# Shaping a nanobody against acetophenone carboxylase

The target is bacterial acetophenone carboxylase, possibly a single domain of it: MSTRQSRTLIIENGSTCCAECKKAIAPAGTSWKSGAALSRTKVIDIPGSTSSTHPDVEIRHFSCPACGALLDSETALPEDPFLDDILTNK

The starting nanobody, numbered sequentially rather than by an antibody scheme, is: QVQLVESGGGLAQAGGSLRLSCAASGRTSGLHVFAWFRQPPGKEREFVAAGNFRYGLTYYADSVKGRFTISRDNAKNTVYLQMNSLKPEDTAVYYCAANYYGGGRRPSNYEYWGQGTQVTVSS

In silico complex, binder last:
Amino acid sequence: MSTRQSRTLIIENGSTCCAECKKAIAPAGTSWKSGAALSRTKVIDIPGSTSSTHPDVEIRHFSCPACGALLDSETALPEDPFLDDILTNK
Amino acid sequence: QVQLVESGGGLAQAGGSLRLSCAASGRTSGLHVFAWFRQPPGKEREFVAAGNFRYGLTYYADSVKGRFTISRDNAKNTVYLQMNSLKPEDTAVYYCAANYYGGGRRPSNYEYWGQGTQVTVSS
């Protein structure tokens, strides 16, 4: 049975899966962002951006490796660890 | 610094098989995500297959599902693409790509690339 963990993620059969296409991204309890497709864009390179105080700040987009659906986004410095990376089960 | 070298390309007849290899060298510790892309004549590079070998998960383009298999030799830093039931439309330069973090279907998802190997399938 599947258990919804967010708008874009479910847990099914011991895996964190894309809610859209149901394909597995990572084993449950492991880093799902390490299994997702990652795209990075520096904030200073975005047209219309008014700034950040650090030139290296980036927006990270995490997409389903199977279907491409956007799963999550975060703002970070390049060396920062992924945020909310391990889904907690009860 | 990671270097990827493809091999195993060549000529095949329609319905035949080829097996491509991608040997990784350099800083390969933690390198678990590999993909194959291809560039047909006169077309843009397109996704073929990807494997996350840390998690044991694989993904395929619809056009190759059931015919192609991506795998890795556990004892070596070598990834394979087994291509069965080849068709003339599989003719392309095939590229191996790799990344330390999760991969995807876009070339921009991958940091390291091989130089490519030609596959030609005659009817």

All structures and binding effects described here are computed predictions, not measurements.

## The CDR2 tyrosines

The first design carries Y55I. The binder's Tyr55 rests against target residues Ala26, Pro27, Thr30 and Gly35, and hydrogen-bonds to the backbone of Ser31. The Y55I variant shows much poorer predicted binding than the starting design. No reliable bound arrangement emerges, probably because isoleucine supplies neither the broad ring nor the hydroxyl. Tyr55 stays.

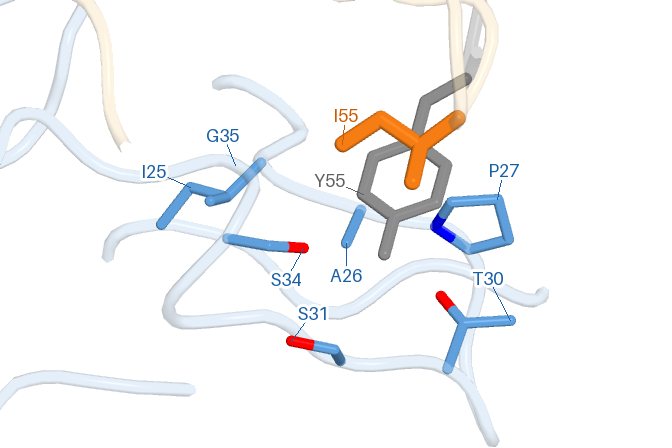
Y55I near target Ala26, Pro27, Thr30 and Ser31, with the old side chain in gray, the new one in orange and target residues in blue. The close-ups each come from a single predicted structure, whose polar contacts are dashed; the description keeps to bonds found in a majority of the models.

Y59L replaces a tyrosine that hydrogen-bonds to the backbone of target Ala24 and lies against Pro65 and Ala66. With this replacement, the modelled binder ends up binding far worse than the start, and its position on the target is uncertain. Leucine is hydrophobic but cannot form that hydrogen bond, which may be part of the cost. Tyr59 is retained.

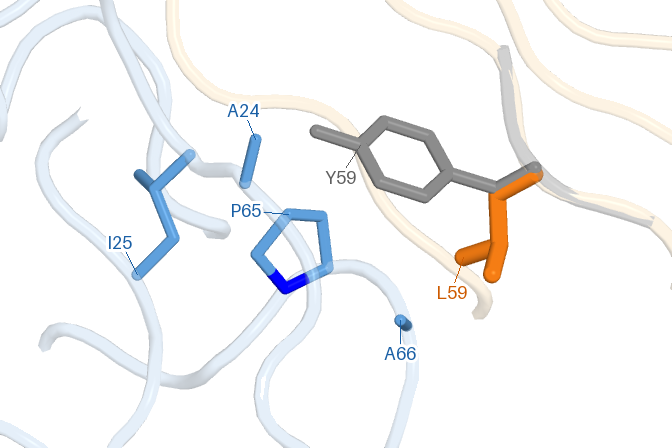
Y59L, overlaid on the earlier pose, beside target Ala24, Pro65 and Ala66.

## The CDR3 loop

G104S adds a small polar side chain where the binder only grazes target Ala37 and Pro65. Predicted affinity stays about the same, so the starting design stands. Ser104 still brushes Ala37. Elsewhere, binder Gly102 gains a backbone hydrogen bond with target Ala36, while binder Lys65 approaches the like charge of target Lys23. Serine seems to fit without adding much.

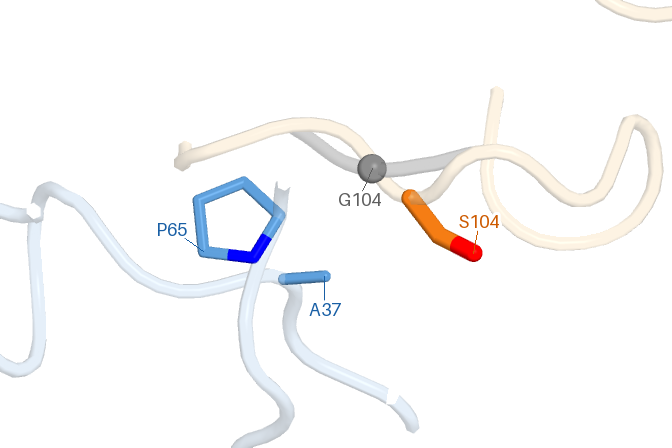
G104S beside target Ala37 and Pro65.

R105P removes an arginine that hydrogen-bonds to the backbone of target Ala66. Our model estimates that the replacement boosts binding, making this the best design so far. Pro105 sits against target Gly68, and binder Asn109 loses its hydrogen bond to the backbone of target Leu38. The new Gly102 bond and the close lysine pair seen with G104S also appear, but they brought no net gain there. The benefit more likely comes from proline's packing, or from its ring stiffening a glycine-rich loop.

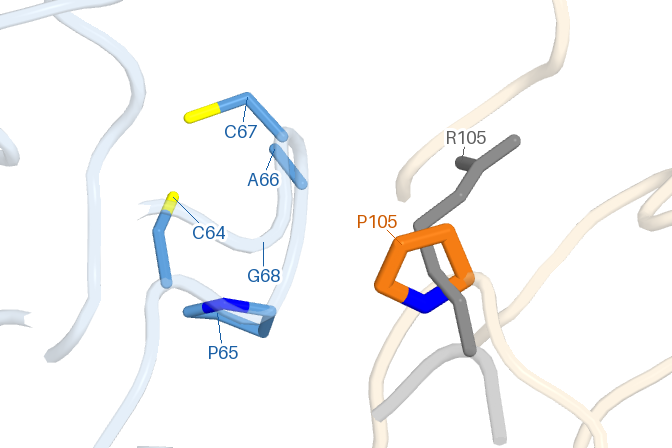
R105P beside the target stretch from Cys64 to Gly68.

With R105P carried forward, G102Y alters a glycine whose backbone hydrogen-bonds to the backbones of target Ser34 and Ala36. This variant shows much poorer computed binding and has no dependable pose. Two backbones lying so close probably leave no room for a large side chain.

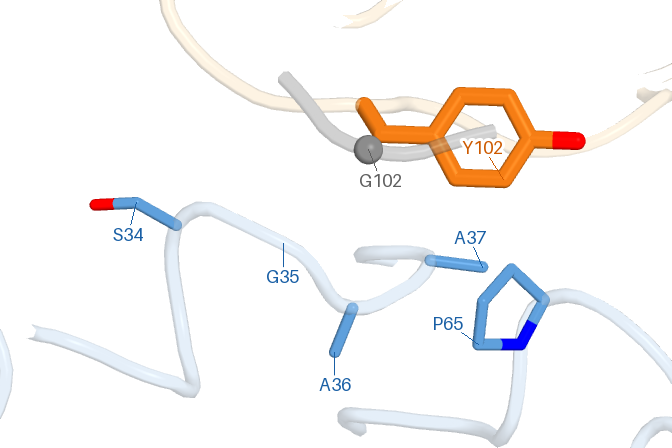
G102Y among target Ser34, Gly35, Ala36 and Ala37.

G103M changes the neighboring glycine, which lightly contacts target Ala36, Ala37 and Pro65. Here the binder is predicted to end up binding far worse than the R105P design, and it cannot be placed with confidence. Light contact need not mean spare room, and the loop may also need backbone angles that glycine adopts most easily.

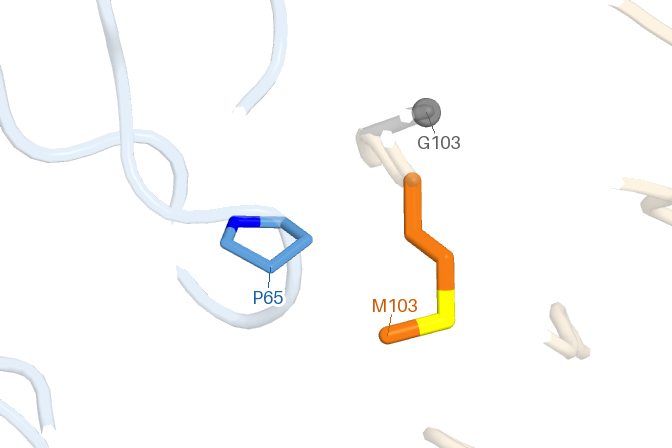
G103M, overlaid on the earlier pose, beside target Pro65.

N109Y replaces an asparagine that now only skims target Ala37. Predicted affinity goes down, and the replacement is dropped. Tyr109 actually packs more fully against Ala37, so the contacts do not explain the loss.

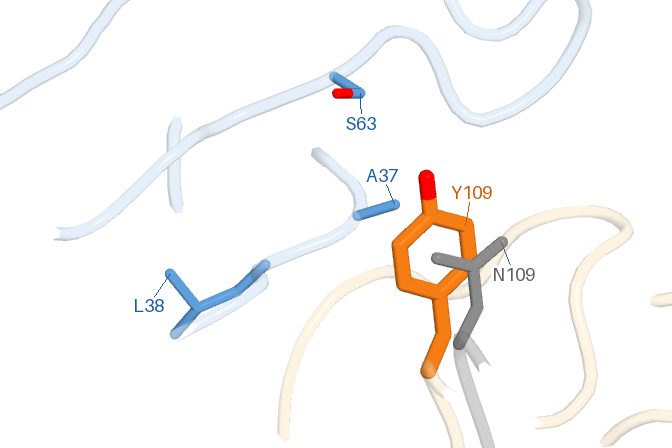
N109Y near target Ala37, Leu38 and Ser63.

## Aromatic contacts in CDR2 and CDR3

Y55P returns to the tyrosine that covers target Ala26, Pro27, Thr30 and Gly35 and bonds to the Ser31 backbone. The model estimates that it greatly diminishes binding relative to the R105P design, and finds no convincing complex. Like isoleucine, proline lacks the aromatic ring and hydroxyl, which suggests a shared cause. It may also distort CDR2.

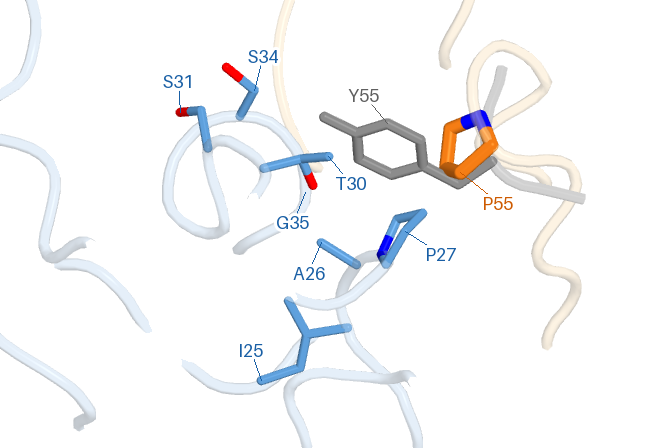
Y55P near target Ala26, Pro27, Thr30, Ser31 and Gly35.

Y101F removes the hydroxyl from a tyrosine lying against target Leu38 and Phe82. The variant shows essentially unchanged predicted binding and is not adopted. Phe101 keeps the Leu38 contact and meets target Arg40 in place of Phe82. The hydroxyl apparently contributes little here.

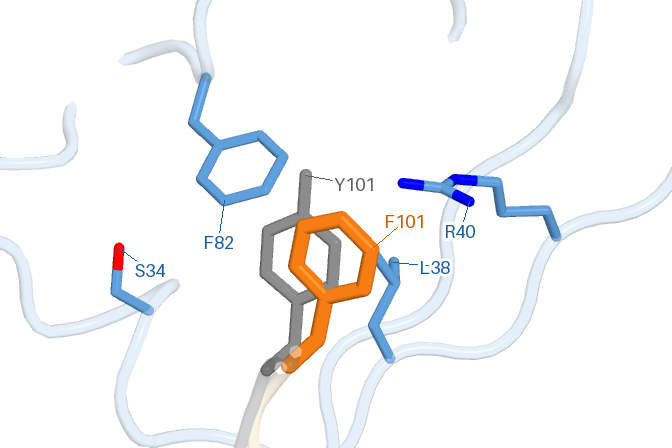
Y101F near target Leu38, Arg40 and Phe82.

## The glycine-rich stretch of CDR3 and its flank

G103N puts a polar amide at the glycine that brushes target Ala36, Ala37 and Pro65. The binder ends up with far weaker predicted binding than the R105P design. Yet Asn103 forms a backbone hydrogen bond with target Ala37, binder Tyr59 gains contact with target Lys23, and the close lysine pair separates. These seemingly favorable changes do not account for the result. A strained loop is one possibility.

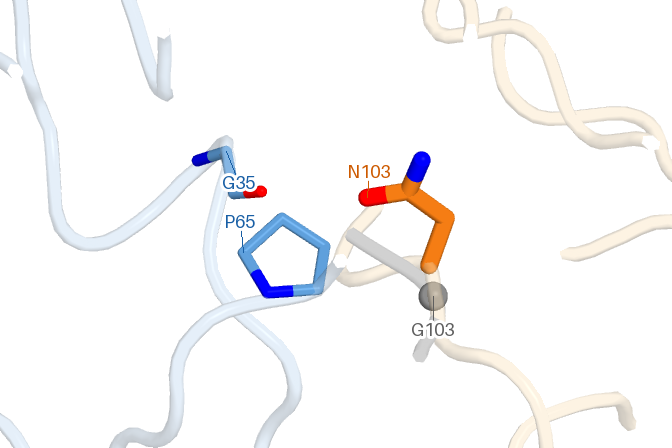
G103N beside target Gly35 and Pro65.

G104V places a branched side chain where glycine makes only glancing contact with target Ala37 and Pro65. Predicted affinity falls sharply. Val104 presses against Pro65, and binder Gly102 gains a backbone bond with target Ala37, so lost contacts are not the obvious cause. Serine was tolerated here, although before Pro105 was introduced, which suggests that valine's bulk or branching suits the loop poorly.

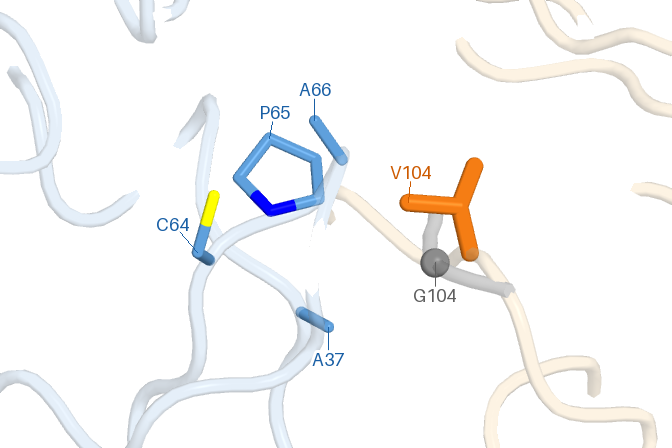
G104V near target Ala37, Cys64, Pro65 and Ala66.

G103E brings a negative charge to the glycine beside target Ala36, Ala37 and Pro65. Our model estimates a large loss of binding and gives no trustworthy pose. Hydrophobic, neutral polar and charged replacements all fare badly at position 103, pointing to a need for glycine itself.

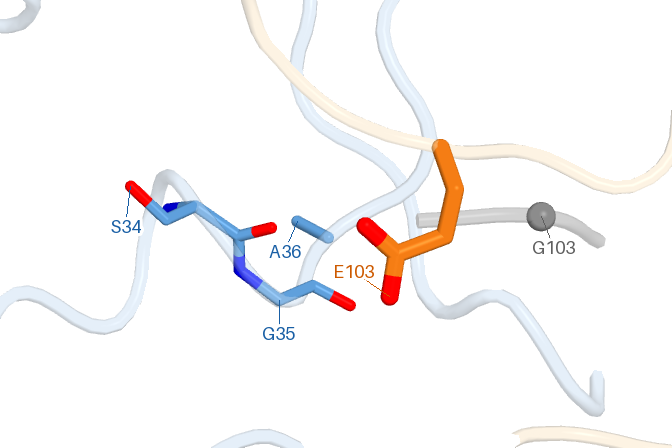
G103E near target Ser34, Gly35 and Ala36.

Y101Q, still on the R105P background, exchanges the ring that contacts target Leu38 and Phe82 for a flexible amide. The Y101Q variant shows better predicted binding, and Y101Q/R105P becomes the best design so far. Gln101 keeps those contacts, adds packing against target Ser34, and hydrogen-bonds to the backbone at Lys33 and Ala36. Glutamine probably helps by reaching backbone groups that neither aromatic residue engages.

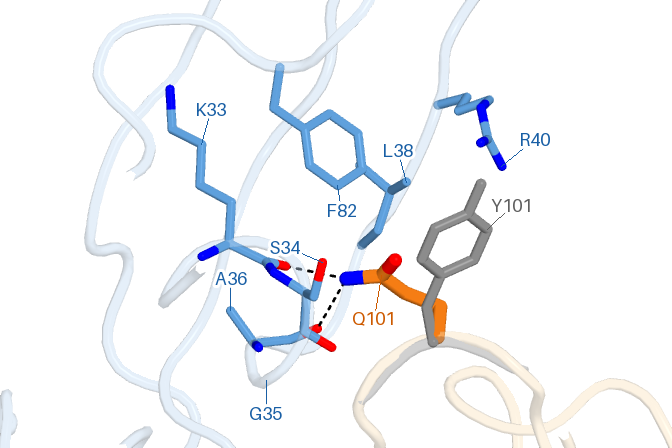
Y101Q among target Lys33, Ser34, Ala36, Leu38 and Phe82.

## Contacts around target Ala24 and Ser34

Built on Y101Q/R105P, Y59I replaces the tyrosine that bridges the target's Ala24 backbone and its Pro65 and Ala66. The binder is expected to end up binding far worse, with no well-defined pose. Isoleucine and leucine give the same result, implying that hydrophobic bulk alone cannot stand in for this tyrosine.

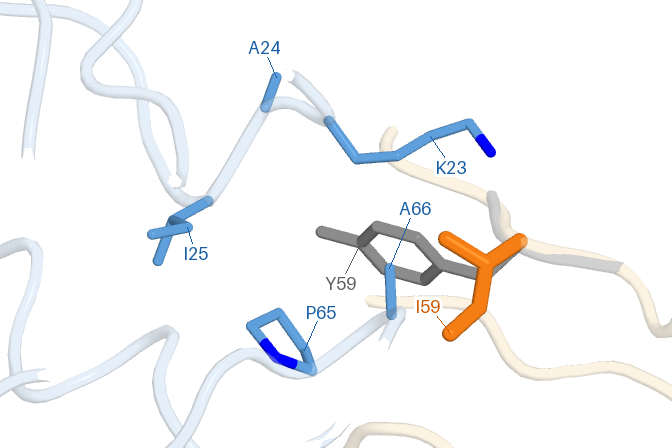
Y59I, overlaid on the earlier pose, beside target Ala24, Pro65 and Ala66.

L57H alters a leucine nestled against target Ala24 and Ile25. Predicted affinity drops steeply from that of the best design so far, and the binding geometry is unresolved. A flat, polar imidazole is probably a poor match for this small nonpolar patch.

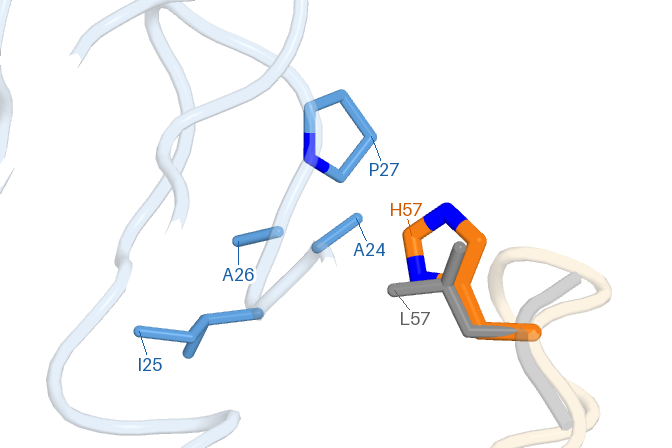
L57H, overlaid on the earlier pose, beside target Ala24 and Ile25.

G102L adds an aliphatic side chain to the glycine that pairs with the backbone of target Ser34 and Ala36. The model estimates that binding is greatly diminished and cannot dock the variant reliably. As with tyrosine, crowding likely prevents the backbones from meeting. Gly102 stays.

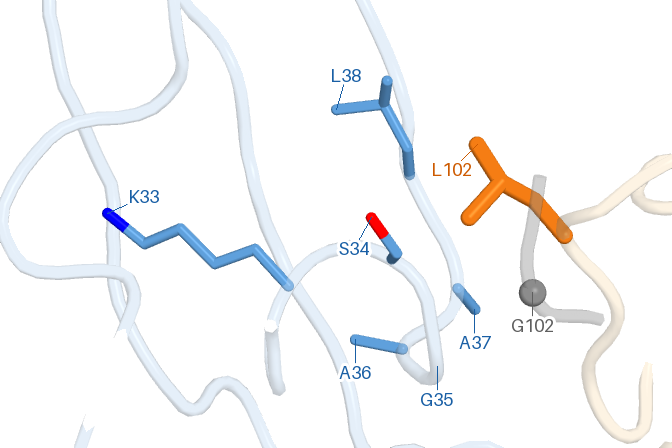
G102L beside the target stretch from Lys33 to Leu38.

## The interface as a whole

The best design overall is Y101Q/R105P: QVQLVESGGGLAQAGGSLRLSCAASGRTSGLHVFAWFRQPPGKEREFVAAGNFRYGLTYYADSVKGRFTISRDNAKNTVYLQMNSLKPEDTAVYYCAANYQGGGPRPSNYEYWGQGTQVTVSS

It is predicted to bind far better than the starting nanobody, although confidence in its modelled interface is only moderate.

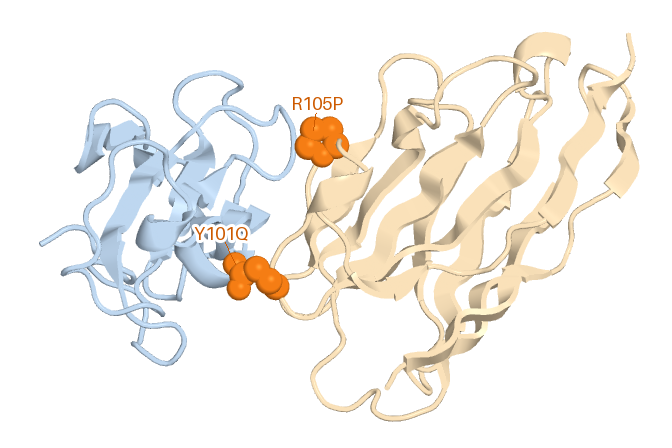
The final complex, with the target in pale blue, the binder in pale orange and the Y101Q/R105P side chains as orange spheres.

The predictions favor a binder that hydrogen-bonds to this target's backbone while covering small nonpolar patches. In CDR2, that means tyrosines at 55 and 59, each combining packing with a hydrogen bond, and a nonpolar leucine at 57. In CDR3, they favor glutamine at 101, which both packs and bonds, and proline at 105 against target Gly68. Glycine is preferred at 102 and 103, which in the final design pair with the target backbone at Ser34, Ala36 and Ala37. Position 104 is best kept small.

The predictions argue against aliphatic replacements for the CDR2 tyrosines, histidine at 57, added side chains at 102 or 103, valine at 104 and tyrosine at 109. As the last two show, extra contact with this target does not by itself improve predicted binding.